Side-chain swaps in a minibinder against an oyster NTR domain-containing protein

The target was an NTR domain-containing protein from Ostreidae: MYKFKNILQEKGQESWRRYVFKEKHIKQLDRNAEMKVLVILTVLCLSVGYGNSCTCVGVPTNGCDSDYSILGTVIGVQPLGTPPNDERIYTVLVQRIYKTDRPLSFILQIRAYVEGSLCGLLLTPGRQYVISGYYRNSMMWTNACLYTRLFSQIPLNEKLNLDCYNRPRY

The starting minibinder was: DEEEKERIAQELRNQALAVLLRLAAGAPPEEGFAILREIIRQFRAHGNDRNADEFQAYADKQIAKHQ

Predicted complex (target, then binder):
Amino acid sequence: MYKFKNILQEKGQESWRRYVFKEKHIKQLDRNAEMKVLVILTVLCLSVGYGNSCTCVGVPTNGCDSDYSILGTVIGVQPLGTPPNDERIYTVLVQRIYKTDRPLSFILQIRAYVEGSLCGLLLTPGRQYVISGYYRNSMMWTNACLYTRLFSQIPLNEKLNLDCYNRPRY
Amino acid sequence: DEEEKERIAQELRNQALAVLLRLAAGAPPEEGFAILREIIRQFRAHGNDRNADEFQAYADKQIAKHQ
């Protein structure tokens, strides 16, 4: 402090201008760092906000690791329960069976949660899907981690591997 | 014979699907159910009583909803 007062008295205007200029640059750099920190925190918050979402072990290419896999069209939807544990009961007309470990009706009811954090799955009435899933309490279930795909969006090479029994297509 | 029976069943299920989709889209229920009854009759005529019973049960459930 004493050293700065002597310099300012001897070169007052020039030293003051350089001192102000230096402080201005420091403030500008601090603003840029604050902007980068805000961007990083925003990205981190978005990532953390999705941390309670559904996490799948892998991306299946058919339903052959499931208890059942079918080709069917959704002909009805019935809501059940209330958020956040609400479900949908899909009525599905079965057009082909790719896998089953028990007899299947040709008109099935298949359940799924709605909420993404429960691996929920929304199927559109009138659309044709491959639906794969499991049995729970003698009820059929599916979720977002299982092989459930809109049939028209499945690549041809993947379609050739849907039948777990390698049967001729009818 | 079993392959042909399954082929016929698949075709009838495809026809039933078309009717059920039109009914879901708001087609006149009387016309839609009349066509579905004919499809059910064809299932029985080809020895597919399991398919006929399932579609009949679904049709009866849908008719009860419209009361």
């Amino acid at each position: 402090m004493y050293k700065f007062k002597n310099i300012l008295q001897e070169k007052g205007q020039e030293s003051w201008r350089r001192y102000v200029f230096k402080e201005k640059h420091i403030k500008q750099l601090d603003r840029n760092a604050e902007m980068k920190v805000l961007v990083i925190l925003t990205v981190l918050c978005l990532s953390v906000g999705y941390g309670n979402s559904c996490t799948c072990v892998g991306v299946p290419t058919n339903g052959c690791d499931s208890d059942y896999s079918i080709l069917g069209t959704v002909i009805g939807v019935q809501p059940l329960g209330t958020p956040p544990n609400d479900e949908r009961i899909y009525t599905v007309l079965v057009q082909r069976i790719y896998k089953t470990d028990r007899p299947l009706s040709f008109i099935l009811q298949i359940r799924a949660y709605v909420e993404g954090s429960l691996c929920g799955l929304l199927l559109t009435p009138g659309r044709q899907y491959v639906i794969s899933g499991y049995y729970r309490n003698s009820m059929m279930w599916t979720n977002a981690c299982l092989y459930t795909r809109l049939f028209s969006q499945i690549p041809l090479n993947e379609k050739l591997n849907l039948d777990c029994y390698n049967r001729p297509r009818y | 014979d079993e392959e042909e029976k399954e082929r016929i069943a698949q075709e009838l299920r495809n026809q039933a699907l078309a009717v059920l989709l039109r009914l879901a889209a708001g087609a006149p229920p009387e016309e839609g159910f009349a066509i579905l009854r004919e499809i059910i009759r064809q299932f029985r005529a080809h020895g597919n009583d399991r398919n006929a019973d399932e579609f009949q049960a679904y049709a009866d459930k849908q008719i009860a909803k419209h009361q």

Nothing here was measured in an assay, and every structure and effect on binding is a model's prediction.

1. Our model estimated that F55L, in the binder's third helix, greatly boosted binding. The starting design could not be placed on the target with confidence, whereas this variant docked with L55 against target F106. Both side chains are hydrophobic, so the smaller, more flexible leucine probably fitted beside the target's ring where phenylalanine could not. This variant became the parent.

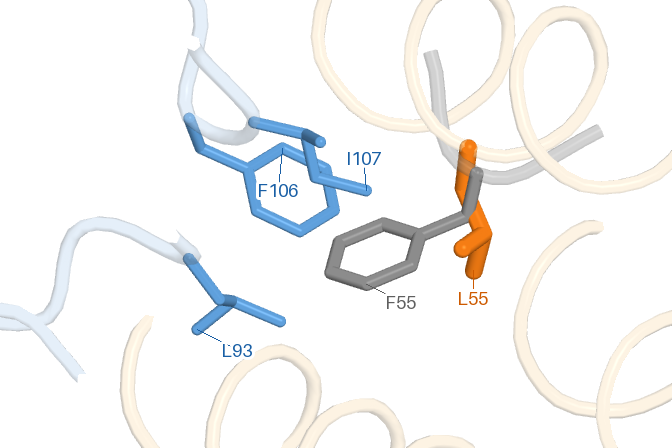
F55L beside target L93, F106 and I107, with the old side chain in gray, the new one in orange and target residues in blue. Throughout, dashed lines are the polar contacts of just the one model drawn; the text goes by what most predictions agree on, which may be fewer bonds.

2. L20I and A24R in helix 1, with R50K in helix 3, seemed to enhance predicted affinity greatly. Binder L20 and A24 had only grazed target I75, but I20 and R24 both rested against it, and R24 hydrogen-bonded to its backbone. K50 preserved the bond that R50 had made to the backbone of target L104. Better burial of I75 is a plausible reason, although no single swap can take the credit. All three were carried forward.

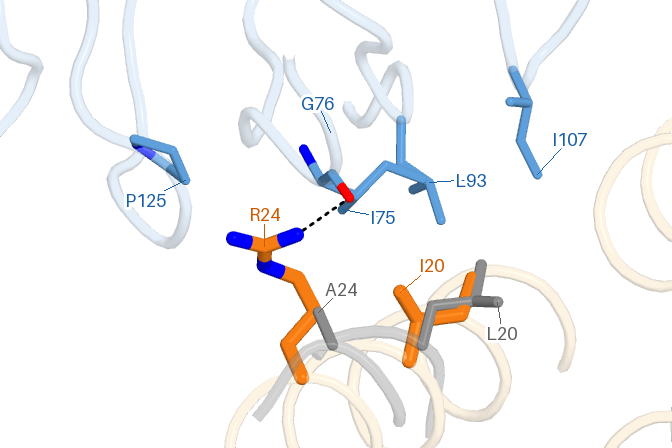
L20I and A24R beside target I75, G76, L93, I107 and P125.

3. Computed affinity after K50R, N51S and L55M, all in helix 3, stood far below that of the parent. In the parent, K50 bonded to the backbone of target L104, while N51 and L55 lay against target F106. The variant had no reliable placement. Arginine at 50 had been compatible with docking earlier, so suspicion falls more on the swaps around F106. The parent was kept.

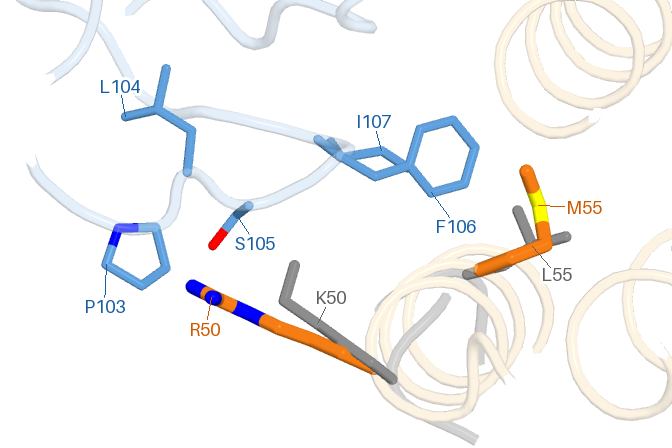
K50R and L55M beside the target stretch from P103 to I107.

4. With A9L and R13A in helix 1 and D60E in helix 3, the binder was predicted to grip the target far worse. The model could no longer settle on a complex. Binder A9 and D60 had made no lasting contact, but R13 had leaned on target F106. Arginine's long side chain can cover an aromatic ring as alanine cannot, making R13A the likeliest cause, though it was not tested alone.

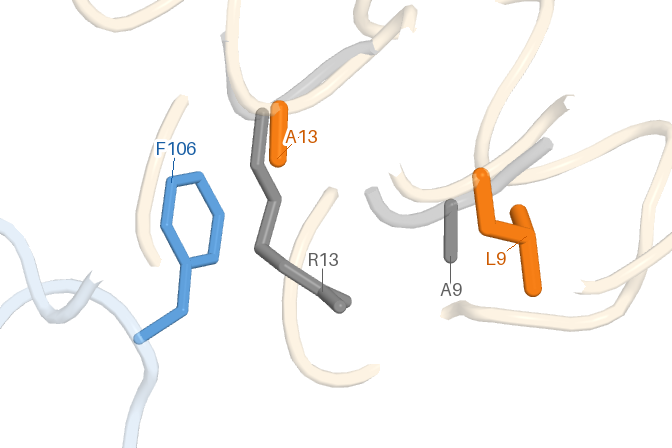
R13A and A9L with target F106, the variant overlaid on the parent's pose.

5. The model estimated that R24H, in helix 1, diminished binding. Histidine retained the hydrogen bond to the backbone of target I75 but lost arginine's packing against that residue. This suggests that nonpolar contact with I75 mattered here, and that a short, rigid ring supplied it less well than arginine's flexible stem.

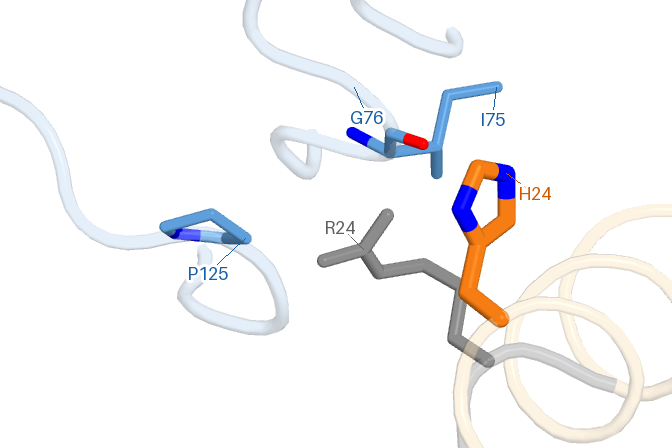
R24H beside target I75, G76 and P125.

6. N51L, in helix 3, seemed to diminish modelled affinity sharply. Binder N51 had sat against target F106, and with leucine there the binder found no dependable docking position. Leucine might look like the better partner for an aromatic ring, but the site may need asparagine's compact, flat amide or its polarity.

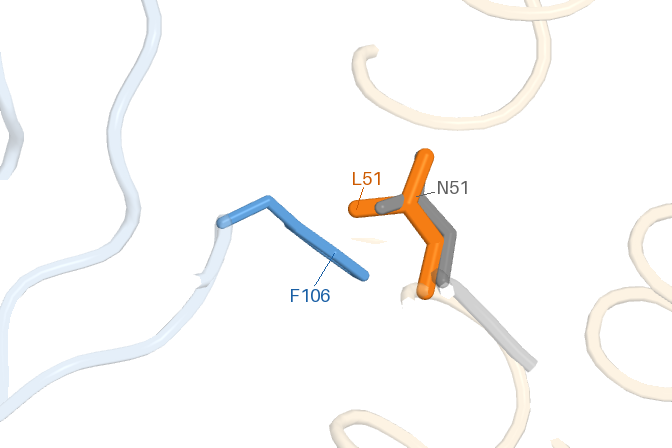
N51L with target F106, the variant overlaid on the parent's pose.

7. Predicted affinity after R24I, I35E and K61L, one swap in each helix, stood above that of the parent. I24 stayed against target I75 without arginine's hydrogen bond. Position 35 had no persistent target contact before or after, and L61 gave up a faint touch on target Q109. Elsewhere, binder L21 met target G126 and binder Y58 bonded to the I75 backbone, while binder L55 eased away from target F106. The gain may reflect this resettling, but it cannot be assigned to one swap. This variant became the parent.

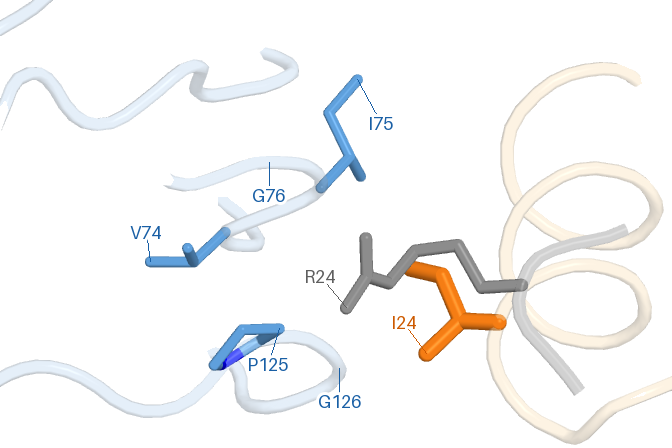
R24I beside target V74, I75, G76, P125 and G126.

8. With Q10S and R13W in helix 1 and K50L in helix 3, the binder was expected to hold the target far less well. It docked differently: position 13 left target F106 for F151, S152, L156 and K159, and position 10 moved from the edge of target Q95 to Q128. Binder K50's bond to the target L104 backbone also vanished. The bulky tryptophan, the missing donor at 50 or both may have disfavored the original site.

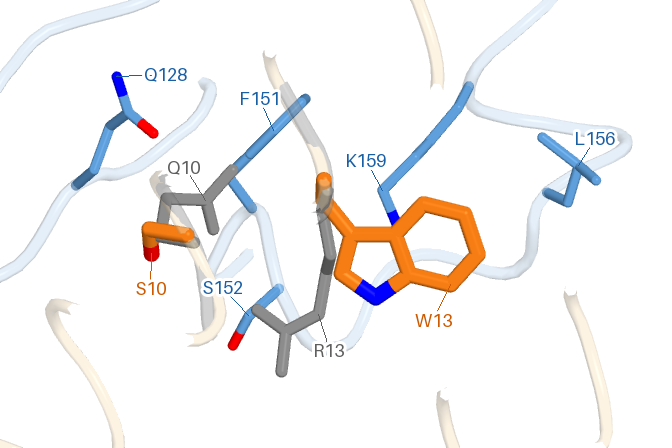
R13W and Q10S with target Q128, F151, S152, L156 and K159, the parent overlaid on the variant's pose.

9. Our model estimated that I24R, L36M and L61K, again one per helix, did not appreciably change binding. R24 regained its bond to the target I75 backbone, K61 brushed target Q109, and position 36 stayed out of the interface. Binder A16 and L55 closed onto target F106, while the L21 contact and Y58 bond gained in variant 7 disappeared. These exchanges may have cancelled out, with either isoleucine or arginine able to cover I75. The parent was kept.

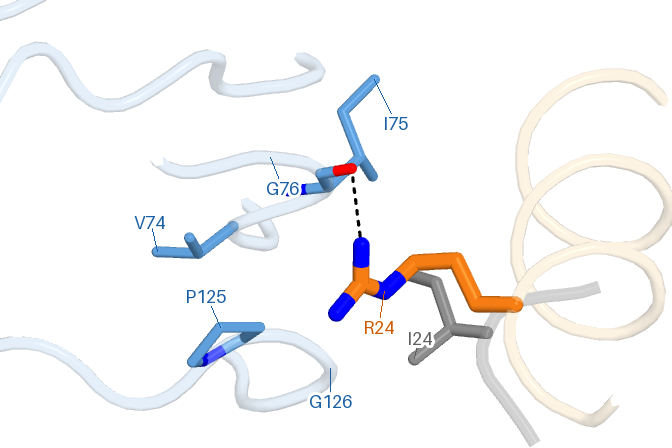
I24R beside target V74, I75, G76, P125 and G126.

10. L17G, in helix 1, appeared to cut predicted affinity severely. Binder L17 had spanned target T73, L93 and Q95, whereas glycine scarcely reached L93. Binder Y58 also lost its bond to target I75, and new contacts from binder A16 and L55 to target F106 did not compensate. Removing the side chain probably left a gap over the target's strands, and glycine may also have loosened the helix.

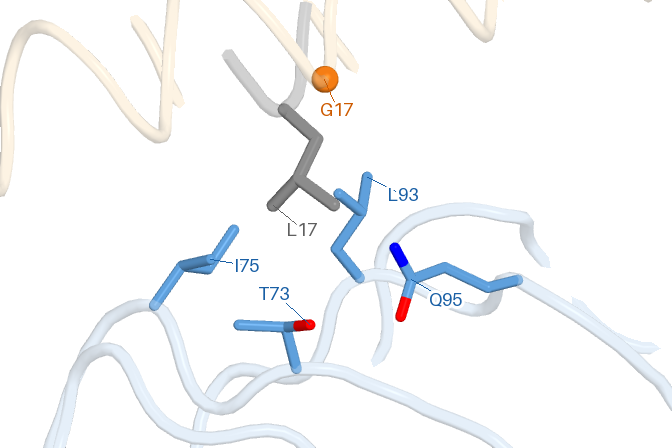
L17G beside target T73, I75, L93 and Q95.

11. Modelled affinity after R13I and I20L in helix 1, with K50L in helix 3, stood far below the parent's. I13 still met target F106, L20 still met target I75, and binder L55 gained contact with F106. The clear loss was the bond to the target L104 backbone, which leucine's side chain cannot make from position 50. That may have contributed, but the other swaps could have been costly even while staying in contact.

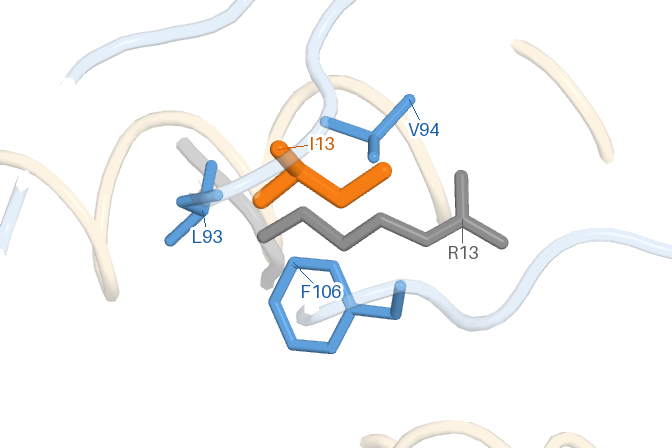
R13I beside target L93, V94 and F106.

12. With R13Y alone, the binder was predicted to grip the target far worse. Tyrosine lay against target F106 as arginine had. Binder L17 lost target Q95, but binder I24 reached target P125, and binder E54 and K65 bonded to the backbones of target I107 and V77, respectively. These contacts do not explain the drop. Arginine's charge or flexibility may have mattered in ways they do not show.

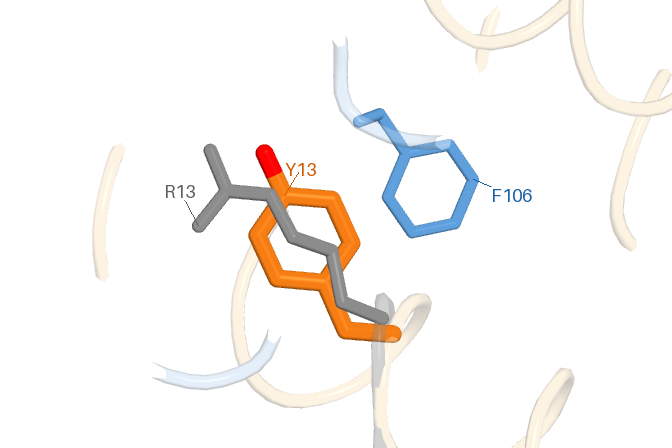
R13Y beside target F106.

13. The model estimated that R13I, F43W and L55G, in helices 1, 2 and 3, greatly diminished binding. I13 slipped off target F106 and only skimmed target L93 and V94. W43 maintained phenylalanine's contact with F106, and G55 remained at that ring's fringe. Binder L21 lost target G126, while binder Y58 lost target T91 and its bond to target I75. Reshaping the surroundings of F106 apparently disturbed the wider interface, with no one swap identifiable as the cause.

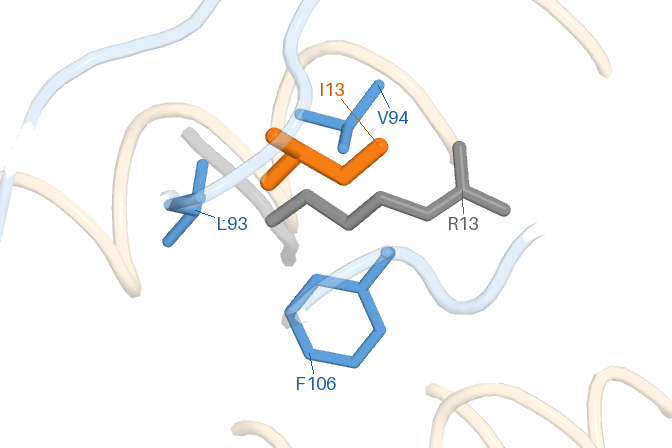
R13I with target L93, V94 and F106.

14. A9E and L17A in helix 1, with K50E in helix 3, seemed to diminish computed affinity. Position 9 stayed out of contact, A17 held target L93 but lost T73 and Q95, and E50 made no bond to target L104. Binder Q10 and R13 gained backbone bonds to target Q95 and V94, but binder E54 lost its bond to target S105, and binder Y58 lost its I75 bond and T91 contact on the target. The penalty was milder than for L17G, perhaps because alanine preserves some packing and favors a helix.

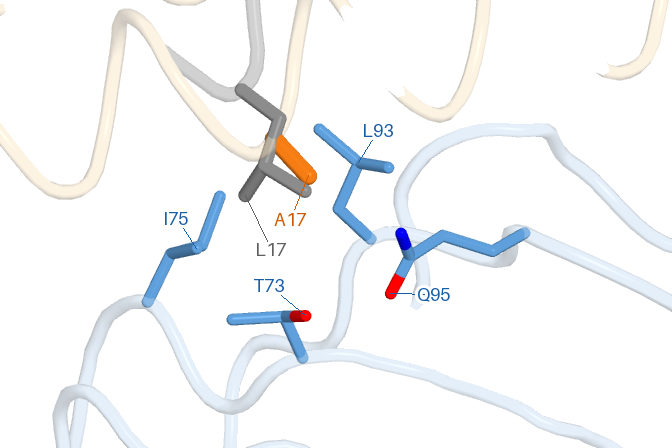
L17A beside target T73, I75, L93 and Q95.

15. Predicted affinity after E54L, in helix 3, stood about level with the parent's. Binder E54 had lain along target S105 and F106, hydrogen-bonding to S105 and the F106 backbone. Leucine made only glancing contact there, and binder Y58 lost target I107. The contacts do not explain this tolerance, though the bonds of a charged group may do little more than repay the cost of shedding its water. The parent was kept.

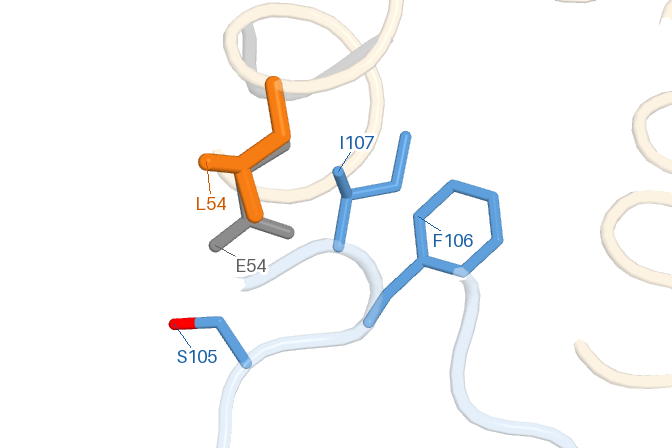
E54L with target S105, F106 and I107, the parent overlaid on the variant's pose.

16. With Y58T, in helix 3, the binder's modelled grip was far weaker. Tyrosine had stretched across target I75, T91 and I107 and hydrogen-bonded to the I75 backbone, whereas threonine retained only I107. Threonine also carries a hydroxyl, but it was presumably too short to bridge these strands or bury them as the ring did.

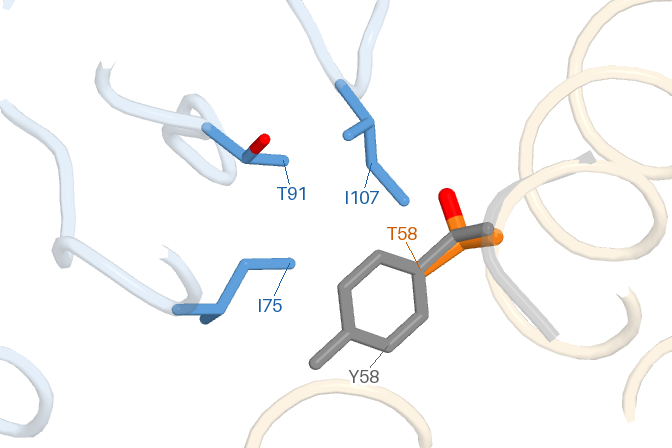
Y58T beside target I75, T91 and I107.

17. Our model estimated that L55K, in helix 3, greatly weakened binding. In this parent L55 touched target F106 and I107 only lightly, yet lysine left the binder without a trustworthy placement. A charge was probably hard to accommodate beside these hydrophobic residues, or it upset the packing of the binder's own helices. The parent was kept.

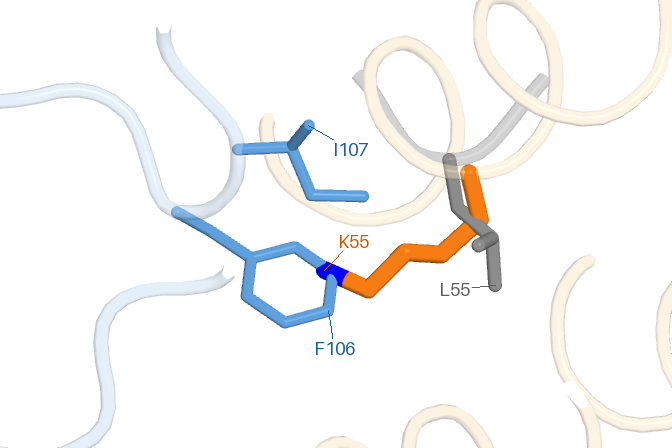
L55K with target F106 and I107, the variant overlaid on the parent's pose.

The best design overall was variant 7, predicted to bind far better than the start, from which it differed by L20I, A24I, I35E, R50K, F55L and K61L: DEEEKERIAQELRNQALAVILRLIAGAPPEEGFAELREIIRQFRAHGNDKNADELQAYADLQIAKHQ

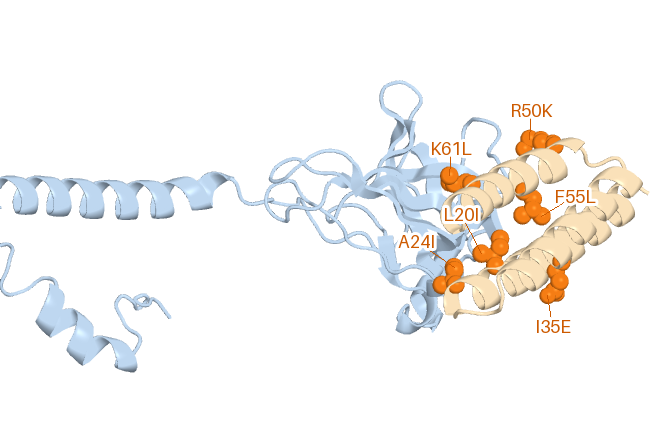
The whole final complex, with the target in pale blue, the binder in pale orange and side chains that differ from the start as orange spheres.

The predictions favor a binder that covers both the target's strands around I75 and L93 and its loop from L104 to F106. Over the strands, they favor leucine at binder position 17 and tyrosine at 58, whose length allows both packing and a backbone hydrogen bond. Isoleucine at 20 and isoleucine or arginine at 24 cover target I75, with binder L21 against target G126.

Around target F106, they favor arginine at binder position 13, asparagine at 51 and leucine at 55, alongside F43. Lysine at 50 donates a hydrogen bond to the target L104 backbone, although positions 20, 43 and 50 were never varied alone. Position 54 tolerated leucine despite losing its hydrogen bonds.

The predictions argue against shortening 17 or 58, replacing arginine at 13, or placing histidine at 24, leucine at 51, or phenylalanine or lysine at 55. Beside F106, a larger or more hydrophobic side chain was no guarantee of better predicted binding.